The target site asks for two kinds of chemistry at once. Most of it is helical, with greasy side chains lying among small alanines, serines and threonines, while charged residues of both signs sit around them. A binder must cover the greasy part without burying an unpaired charge, and also satisfy the polar groups nearby. The binder here is a nanobody, a single antibody domain that usually makes contact through three variable loops, CDR1 to CDR3. Both chains are numbered sequentially from their first residue.

The target is a chemotaxis protein from Bacillota, possibly one domain of it: MTKEDQAFLDRITAYINKKSINSDPNQRATATTSQQIDKLKPIFMKIANEDGCEISDVLVRYMDLSSQAAAEKAAREQADTVDLGSLLKM

The starting nanobody: QVQLVESGGGLVQAGGSLRLSCAASGSISNFYSMGWYRQAPGKERELVAAIILFIDRTYYADSVKGRFTISRDNAKNTVYLQMNSLKPEDTAVYYCAAHRLIDPNPYWGQGTQVTVSS

A model of the two together, with the target as the first chain:
Amino acid sequence: MTKEDQAFLDRITAYINKKSINSDPNQRATATTSQQIDKLKPIFMKIANEDGCEISDVLVRYMDLSSQAAAEKAAREQADTVDLGSLLKM
Amino acid sequence: QVQLVESGGGLVQAGGSLRLSCAASGSISNFYSMGWYRQAPGKERELVAAIILFIDRTYYADSVKGRFTISRDNAKNTVYLQMNSLKPEDTAVYYCAAHRLIDPNPYWGQGTQVTVSS
């Protein structure tokens, strides 16, 4: 993932945290994708205006990069667990 | 609380086919995407295929394009990976993942082993 891609993700993640969008676990568990998009629309609109593109382009990019970031995080956690287990055998 | 259960893994000869299933305990319409990742021993977990459920857009790793197909069945809350023309390098543990748009942490299944013999 490039520096620009990571900055894009970090900006949206910061918005989620600053606005406490995930503060209610029940709402988080039950919200539809459309309701979730509505909550993120202000940051999507801001980025789209800055980049000169459509909100749908920002949404697709966010979905793509979030999936990539999740894969990278899962790979790190697996590698750390395996390394510790190997060391403890000795 | 959402649970993902993979099934359909196993041992198959090269050139063969397998169909993986990922059943969710709740409605998959609440996820923006679901996907399949794989991890071979000593390698990083990699994205294999994903579907953006909201707009029905699919993605494939270059190594599986034309051989693997991701699909869904909303009535069964299930996502599938049809794997054709399997190669020994496809051998890995395959994980289902589901991602909500407002949650940075995906939901993971426990994984299913796929082994392709030459």

Every structure and verdict below was computed by prediction; none was measured in a laboratory.

## F31Y + N105T

This candidate changed Phe31 in CDR1 to tyrosine and Asn105 in CDR3 to threonine. It scored level with the starting design, which stayed the running best. The model could not settle on how either version sat against the target, so there were no reliable contacts to explain the tie.

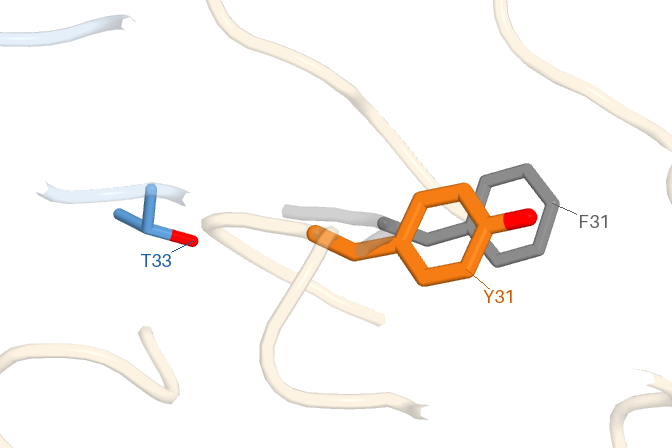
Close-up of F31Y near the target's Thr33, with the old side chain in gray, the new one in orange and the target's residues in blue. Each close-up shows one of several predicted models, with close polar atoms joined by dashes; the description keeps to bonds found in a majority of the models.

## F54M

Here Phe54 in CDR2 became methionine, trading an aromatic ring for a flexible greasy chain. Predicted affinity was essentially unchanged, and the mutation was not carried forward. Binding was still modelled without a dependable placement, so the result says little about this position.

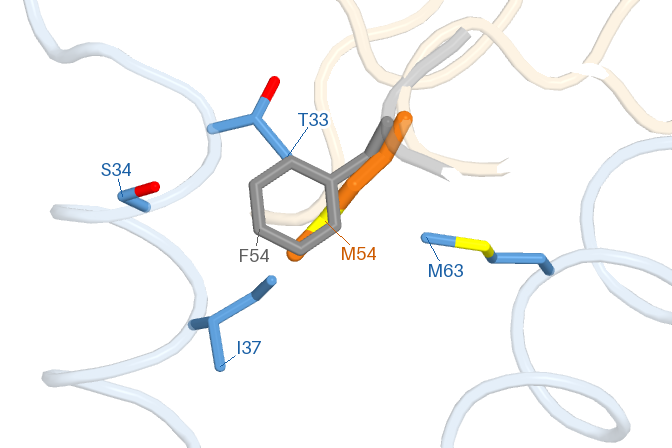
Close-up of F54M with the target's Thr33, Ser34, Ile37 and Met63.

## N105F

Asn105 in CDR3 was replaced by phenylalanine, a polar side chain giving way to a large aromatic one. The candidate was neither superior nor inferior by the score, and the starting design was kept. Again, no trustworthy contacts were available on either side of the comparison.

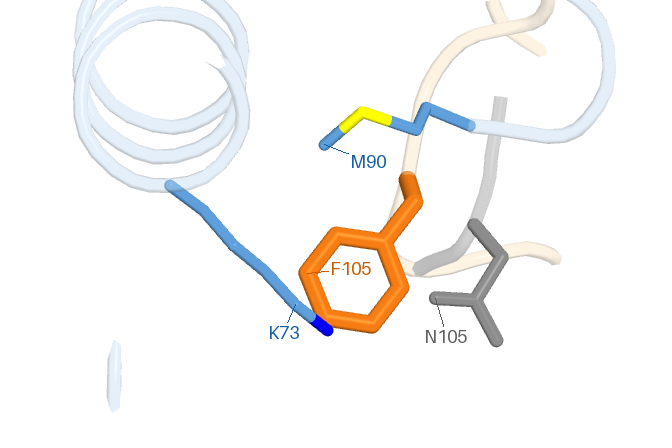
Close-up of N105F with the target's Lys73 and Met90.

## I52N

This mutation swapped the greasy Ile52 of CDR2 for polar asparagine. The candidate scored far above the starting design and became the running best. Asn52 itself only grazed the target's Met63, too little to account for so large a gain. What did change was that the binder now had a usable predicted placement, from which later contacts could be read.

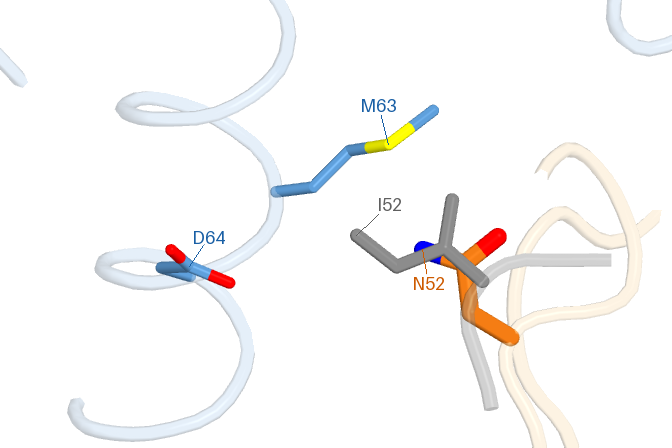
Close-up of I52N with the target's Met63 and Asp64.

## I102P

Ile102 in CDR3 became proline, and the candidate was expected to be a much weaker binder; the running best stood. Ile102 had nestled against the target's Ile21, Asn22, Gln36 and Leu40, while its backbone hydrogen-bonded to Asn22 and Gln36. Pro102 kept only the packing against Asn22. Proline's rigid ring probably could not reproduce both the greasy contact and the backbone bonds. Nearby, the binder's Asn30 also lost its bonds to Ala29 and Gln36.

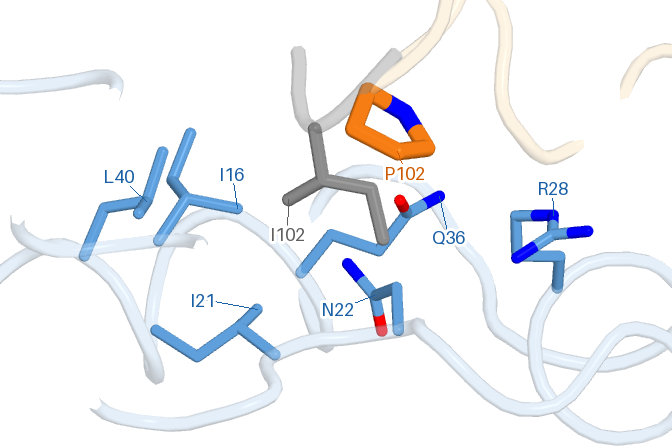
Close-up of I102P with the target's Ile16, Ile21, Asn22, Arg28, Gln36 and Leu40.

## Y32R

Tyr32 in CDR1, which rested on the target's Met63, was changed to arginine. The candidate was far inferior by the score and was dropped. Arg32 still covered Met63 and added hydrogen bonds to Ser66 and Ser67, yet those did not rescue it. A likely reason is that a charged chain suits greasy Met63 less well than an aromatic ring. The binder's Tyr37 and Glu44 also lost their contacts with Ala71 and Ala75.

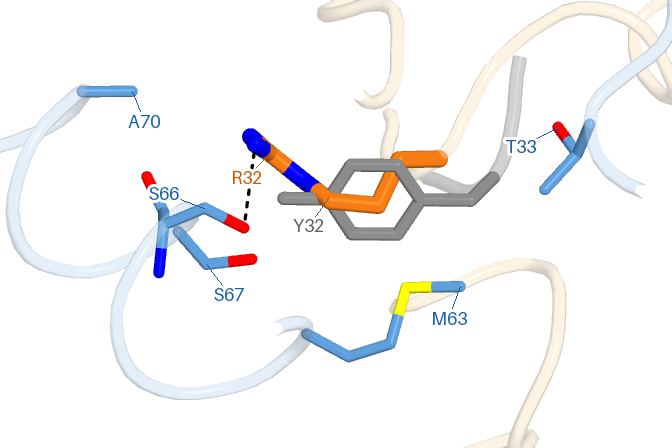
Close-up of Y32R with the target's Thr33, Met63, Ser66, Ser67 and Ala70.

## N30W + L101V

Asn30 in CDR1 became tryptophan and Leu101 in CDR3 became valine. Together they were expected to reduce affinity greatly, so neither was kept. Trp30 retained a backbone bond to Gln36 but lost the asparagine side chain's bond to the backbone of Ala29. Val101 gave up contact with Thr33, Leu59, Tyr62 and Met63, gaining only Leu40. Valine's shorter side chain may have left part of the greasy surface uncovered, though the pair cannot be separated.

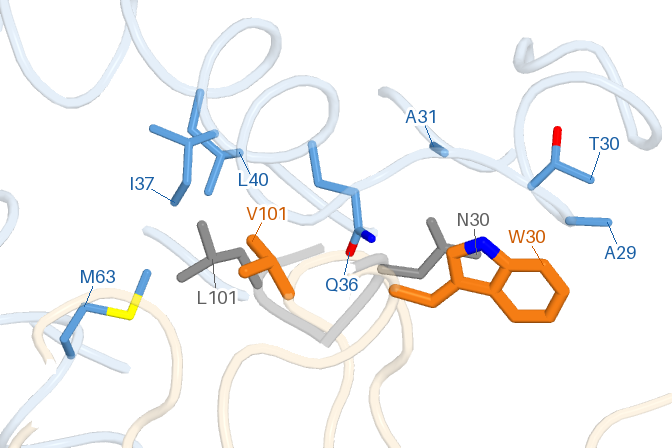
Close-up of N30W and L101V with the target's Ala29, Thr30, Ala31, Gln36, Ile37, Leu40 and Met63.

## S29R + L101K

Ser29 in CDR1 became arginine, and Leu101 became lysine. This candidate scored far below the running best, which remained in place. Ser29 had bonded to Thr33 through its backbone, and Leu101 had covered a broad greasy patch including Ile37, Leu59 and Met63. No reliable placement survived for the new pair. Lysine's charge is a plausible culprit in that patch, but arginine arrived with it.

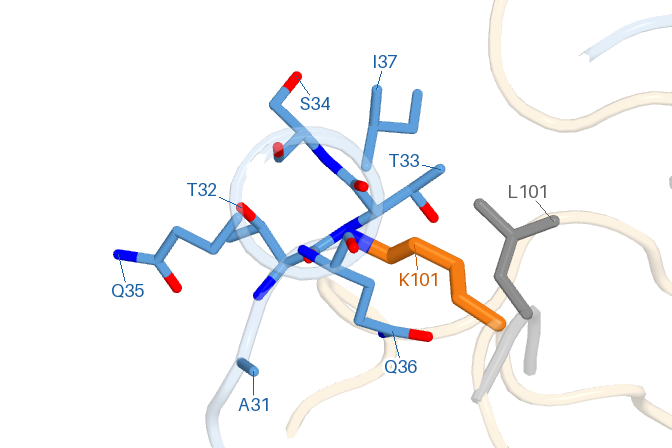
Close-up of L101K, laid onto the earlier design's pose, with the target's Ala31, Thr32, Thr33, Ser34, Gln35, Gln36 and Ile37.

## Y32D + F54A

Tyr32 became aspartate while Phe54 became alanine. The candidate was predicted to bind far more weakly, and the running best was unchanged. Tyr32 had covered Met63, and Phe54 had packed against Thr33, Ile37 and Met63. Removing two aromatic rings from one greasy area probably hurt, but this test could not divide the blame, and the model found no dependable placement.

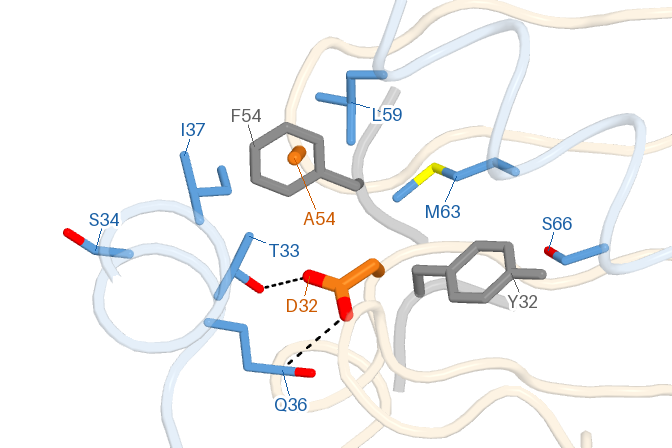
Close-up of Y32D and F54A with the target's Thr33, Ser34, Gln36, Ile37, Leu59, Met63 and Ser66.

## Y32D

The aspartate was then tried alone. It was still far inferior by the score and was not carried forward. Asp32 made only light contact with Thr33, Met63, Ser66 and Ser67. The binder's Asn52 gained hydrogen bonds to Ser67 and to the backbone of Met63, without making up the loss. A small, negatively charged side chain is likely a poor substitute for an aromatic ring over Met63.

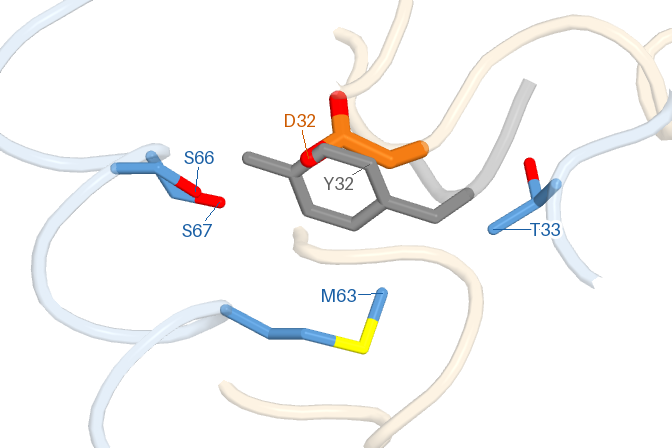
Close-up of Y32D with the target's Thr33, Met63, Ser66 and Ser67.

## Y32F

Phenylalanine at position 32 differs from tyrosine only by lacking the hydroxyl. This candidate was expected to be a stronger binder, by a plain margin, and became the running best. Phe32 kept the packing on Met63. Since tyrosine's hydroxyl had no recorded partner, losing it may simply have suited the greasy setting better. In CDR3, His99 gained contact with Ser66, Arg100 with Asn22 and Leu101 with Leu40.

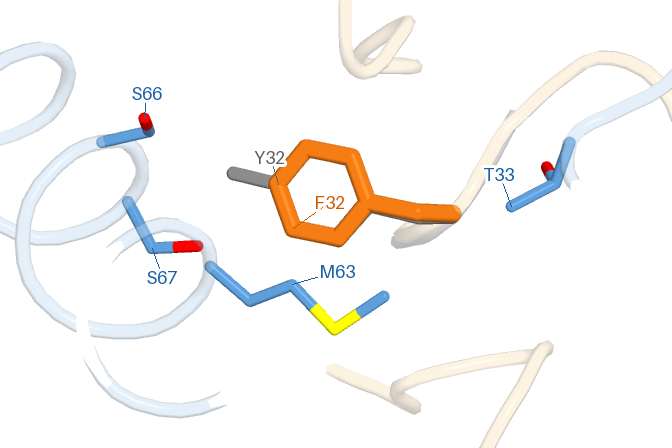
Close-up of Y32F with the target's Thr33, Met63, Ser66 and Ser67.

## L101I

Leu101 was exchanged for isoleucine, which has the same atoms in a different branching pattern. The candidate scored far below the running best and was set aside. Ile101 kept both backbone bonds, to Gln36 and Tyr62, and most of the packing, but lost Met63. The altered shape probably fitted less well, although the modest contact change does not fully explain such a large drop.

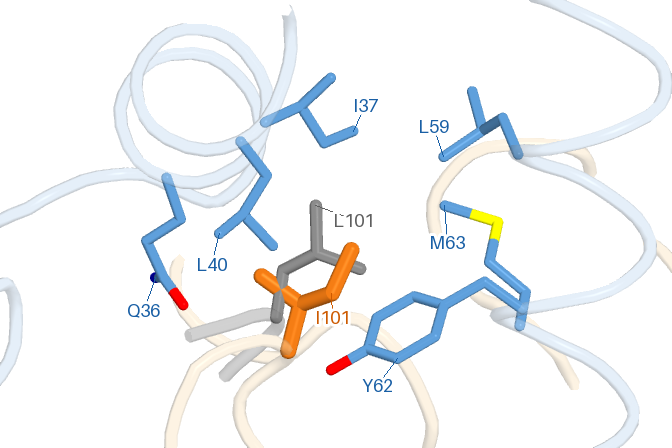
Close-up of L101I with the target's Gln36, Ile37, Leu40, Leu59, Tyr62 and Met63.

## F31E

Phe31 became glutamate, putting a negative charge in place of an aromatic ring. Predicted affinity fell sharply, and phenylalanine stayed. Phe31's recorded contact was a backbone hydrogen bond to Thr33, not a side-chain one, and the glutamate version had no reliable placement. The contacts therefore do not show why the swap was so costly.

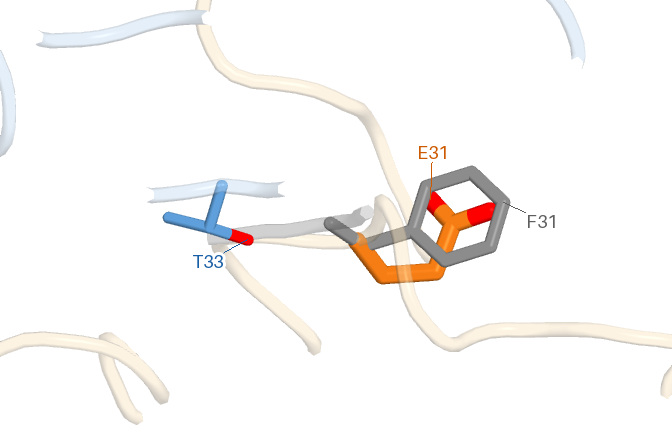
Close-up of F31E with the target's Thr33.

## S29R + D103G

Ser29 became arginine again, this time alongside Asp103 in CDR3 becoming glycine. The candidate matched the running best by the score, and the running best was retained. Arg29 preserved the backbone bonds to Thr33, which may be why the new side chain was tolerated. Asp103 had lightly touched Asn22 and Arg28; Gly103 instead formed a backbone bond to Asn22. Contacts elsewhere in CDR3 were both gained and lost.

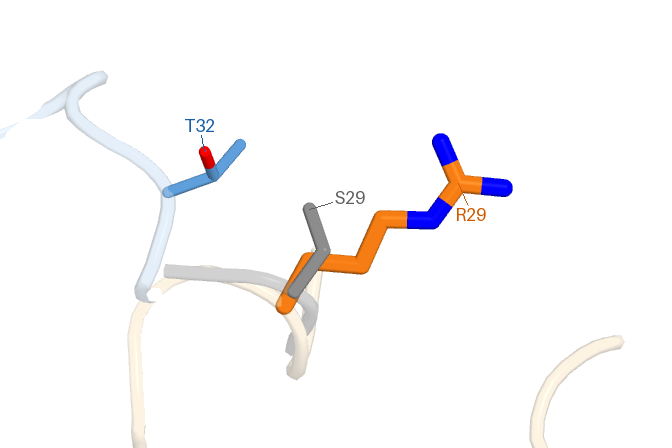
Close-up of S29R with the target's Thr32.

## N30I + R100A

Asn30 became isoleucine and Arg100 in CDR3 became alanine. The pair was expected to enhance affinity, plainly rather than hugely, and was carried forward as the running best. Ile30 lost the side-chain bond to Ala29's backbone but packed against Ala29, Thr30 and Ala31, keeping its backbone bond to Gln36. Arg100 had bonded to Asn22 and to Arg28's backbone, yet its positive charge sat close to Arg28's own. Relieving that repulsion may have helped, but neither mutation was tested alone.

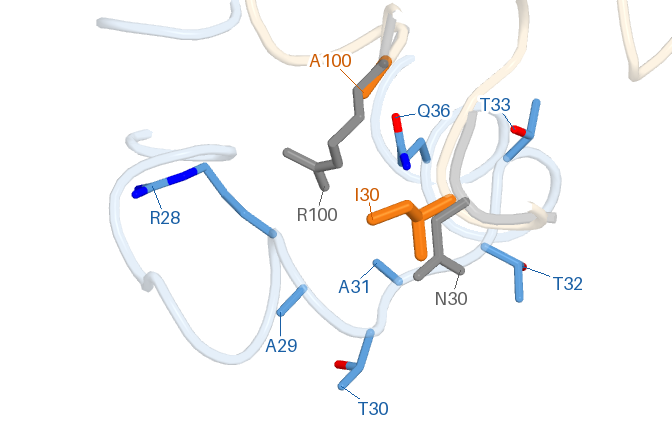
Close-up of N30I and R100A with the target's Arg28, Ala29, Thr30, Ala31, Thr32, Thr33 and Gln36.

## S29Q + L101V

Ser29 became glutamine and Leu101 became valine. This candidate was inferior by the score, by a plain margin, and was not adopted. Gln29 kept the backbone bonds to Thr33. Val101 kept its own to Gln36 and Tyr62, but lost packing on Thr33, Leu59 and Met63. Valine's shorter reach is the likelier cause, though the pairing leaves some doubt.

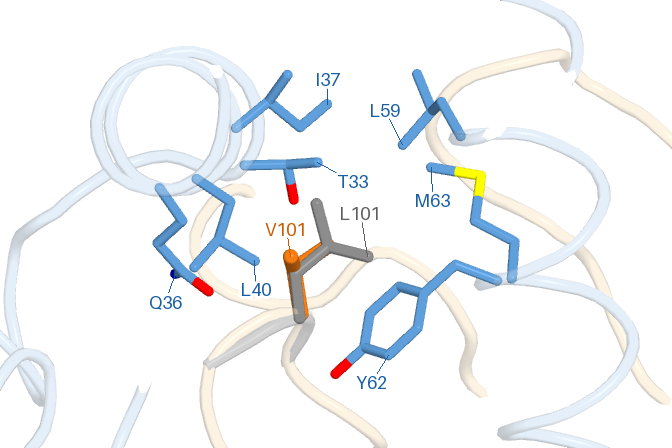
Close-up of L101V with the target's Thr33, Gln36, Ile37, Leu40, Leu59, Tyr62 and Met63.

## The final design

The overall best was the candidate carrying I52N, Y32F, N30I and R100A, predicted to be a far stronger binder than the starting design.

The final nanobody: QVQLVESGGGLVQAGGSLRLSCAASGSISIFFSMGWYRQAPGKERELVAAINLFIDRTYYADSVKGRFTISRDNAKNTVYLQMNSLKPEDTAVYYCAAHALIDPNPYWGQGTQVTVSS

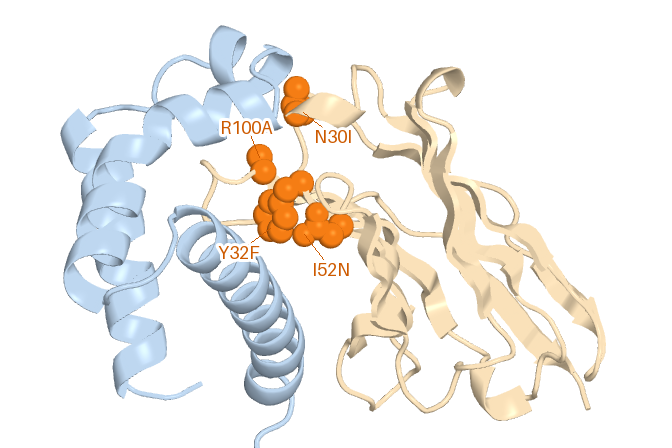
The whole final complex, with the target in pale blue, the binder in pale orange and the side chains that differ from the start as orange spheres.

## What this target wants from a binder

The predictions favor a greasy centre built from CDR1, CDR2 and CDR3. Position 101 carries much of it and favors leucine: isoleucine alone lost heavily, and valine and lysine lost in pairs. Position 32 favors an aromatic ring over Met63, phenylalanine above tyrosine, and charge of either sign should be avoided. Phe54 shares that surface, but its replacements were never tested cleanly in a settled placement.

At position 102, isoleucine is favored and proline is one to avoid. Position 52 favors asparagine over isoleucine, for reasons the contacts leave open. Isoleucine at 30 and alanine at 100 did well together, so their separate merits are unknown. Position 29 works through its backbone and may accept different side chains, while glutamate at 31 is best avoided.

Charges appear useful where they find partners. In the final model, Arg57 pairs with the target's Asp64 and Asp103 with its Arg28, while Asn105 hydrogen-bonds to Lys73. These are reasonable contacts to preserve, but their value is unproven: the glycine swap at 103, made alongside S29R, cost nothing by the score.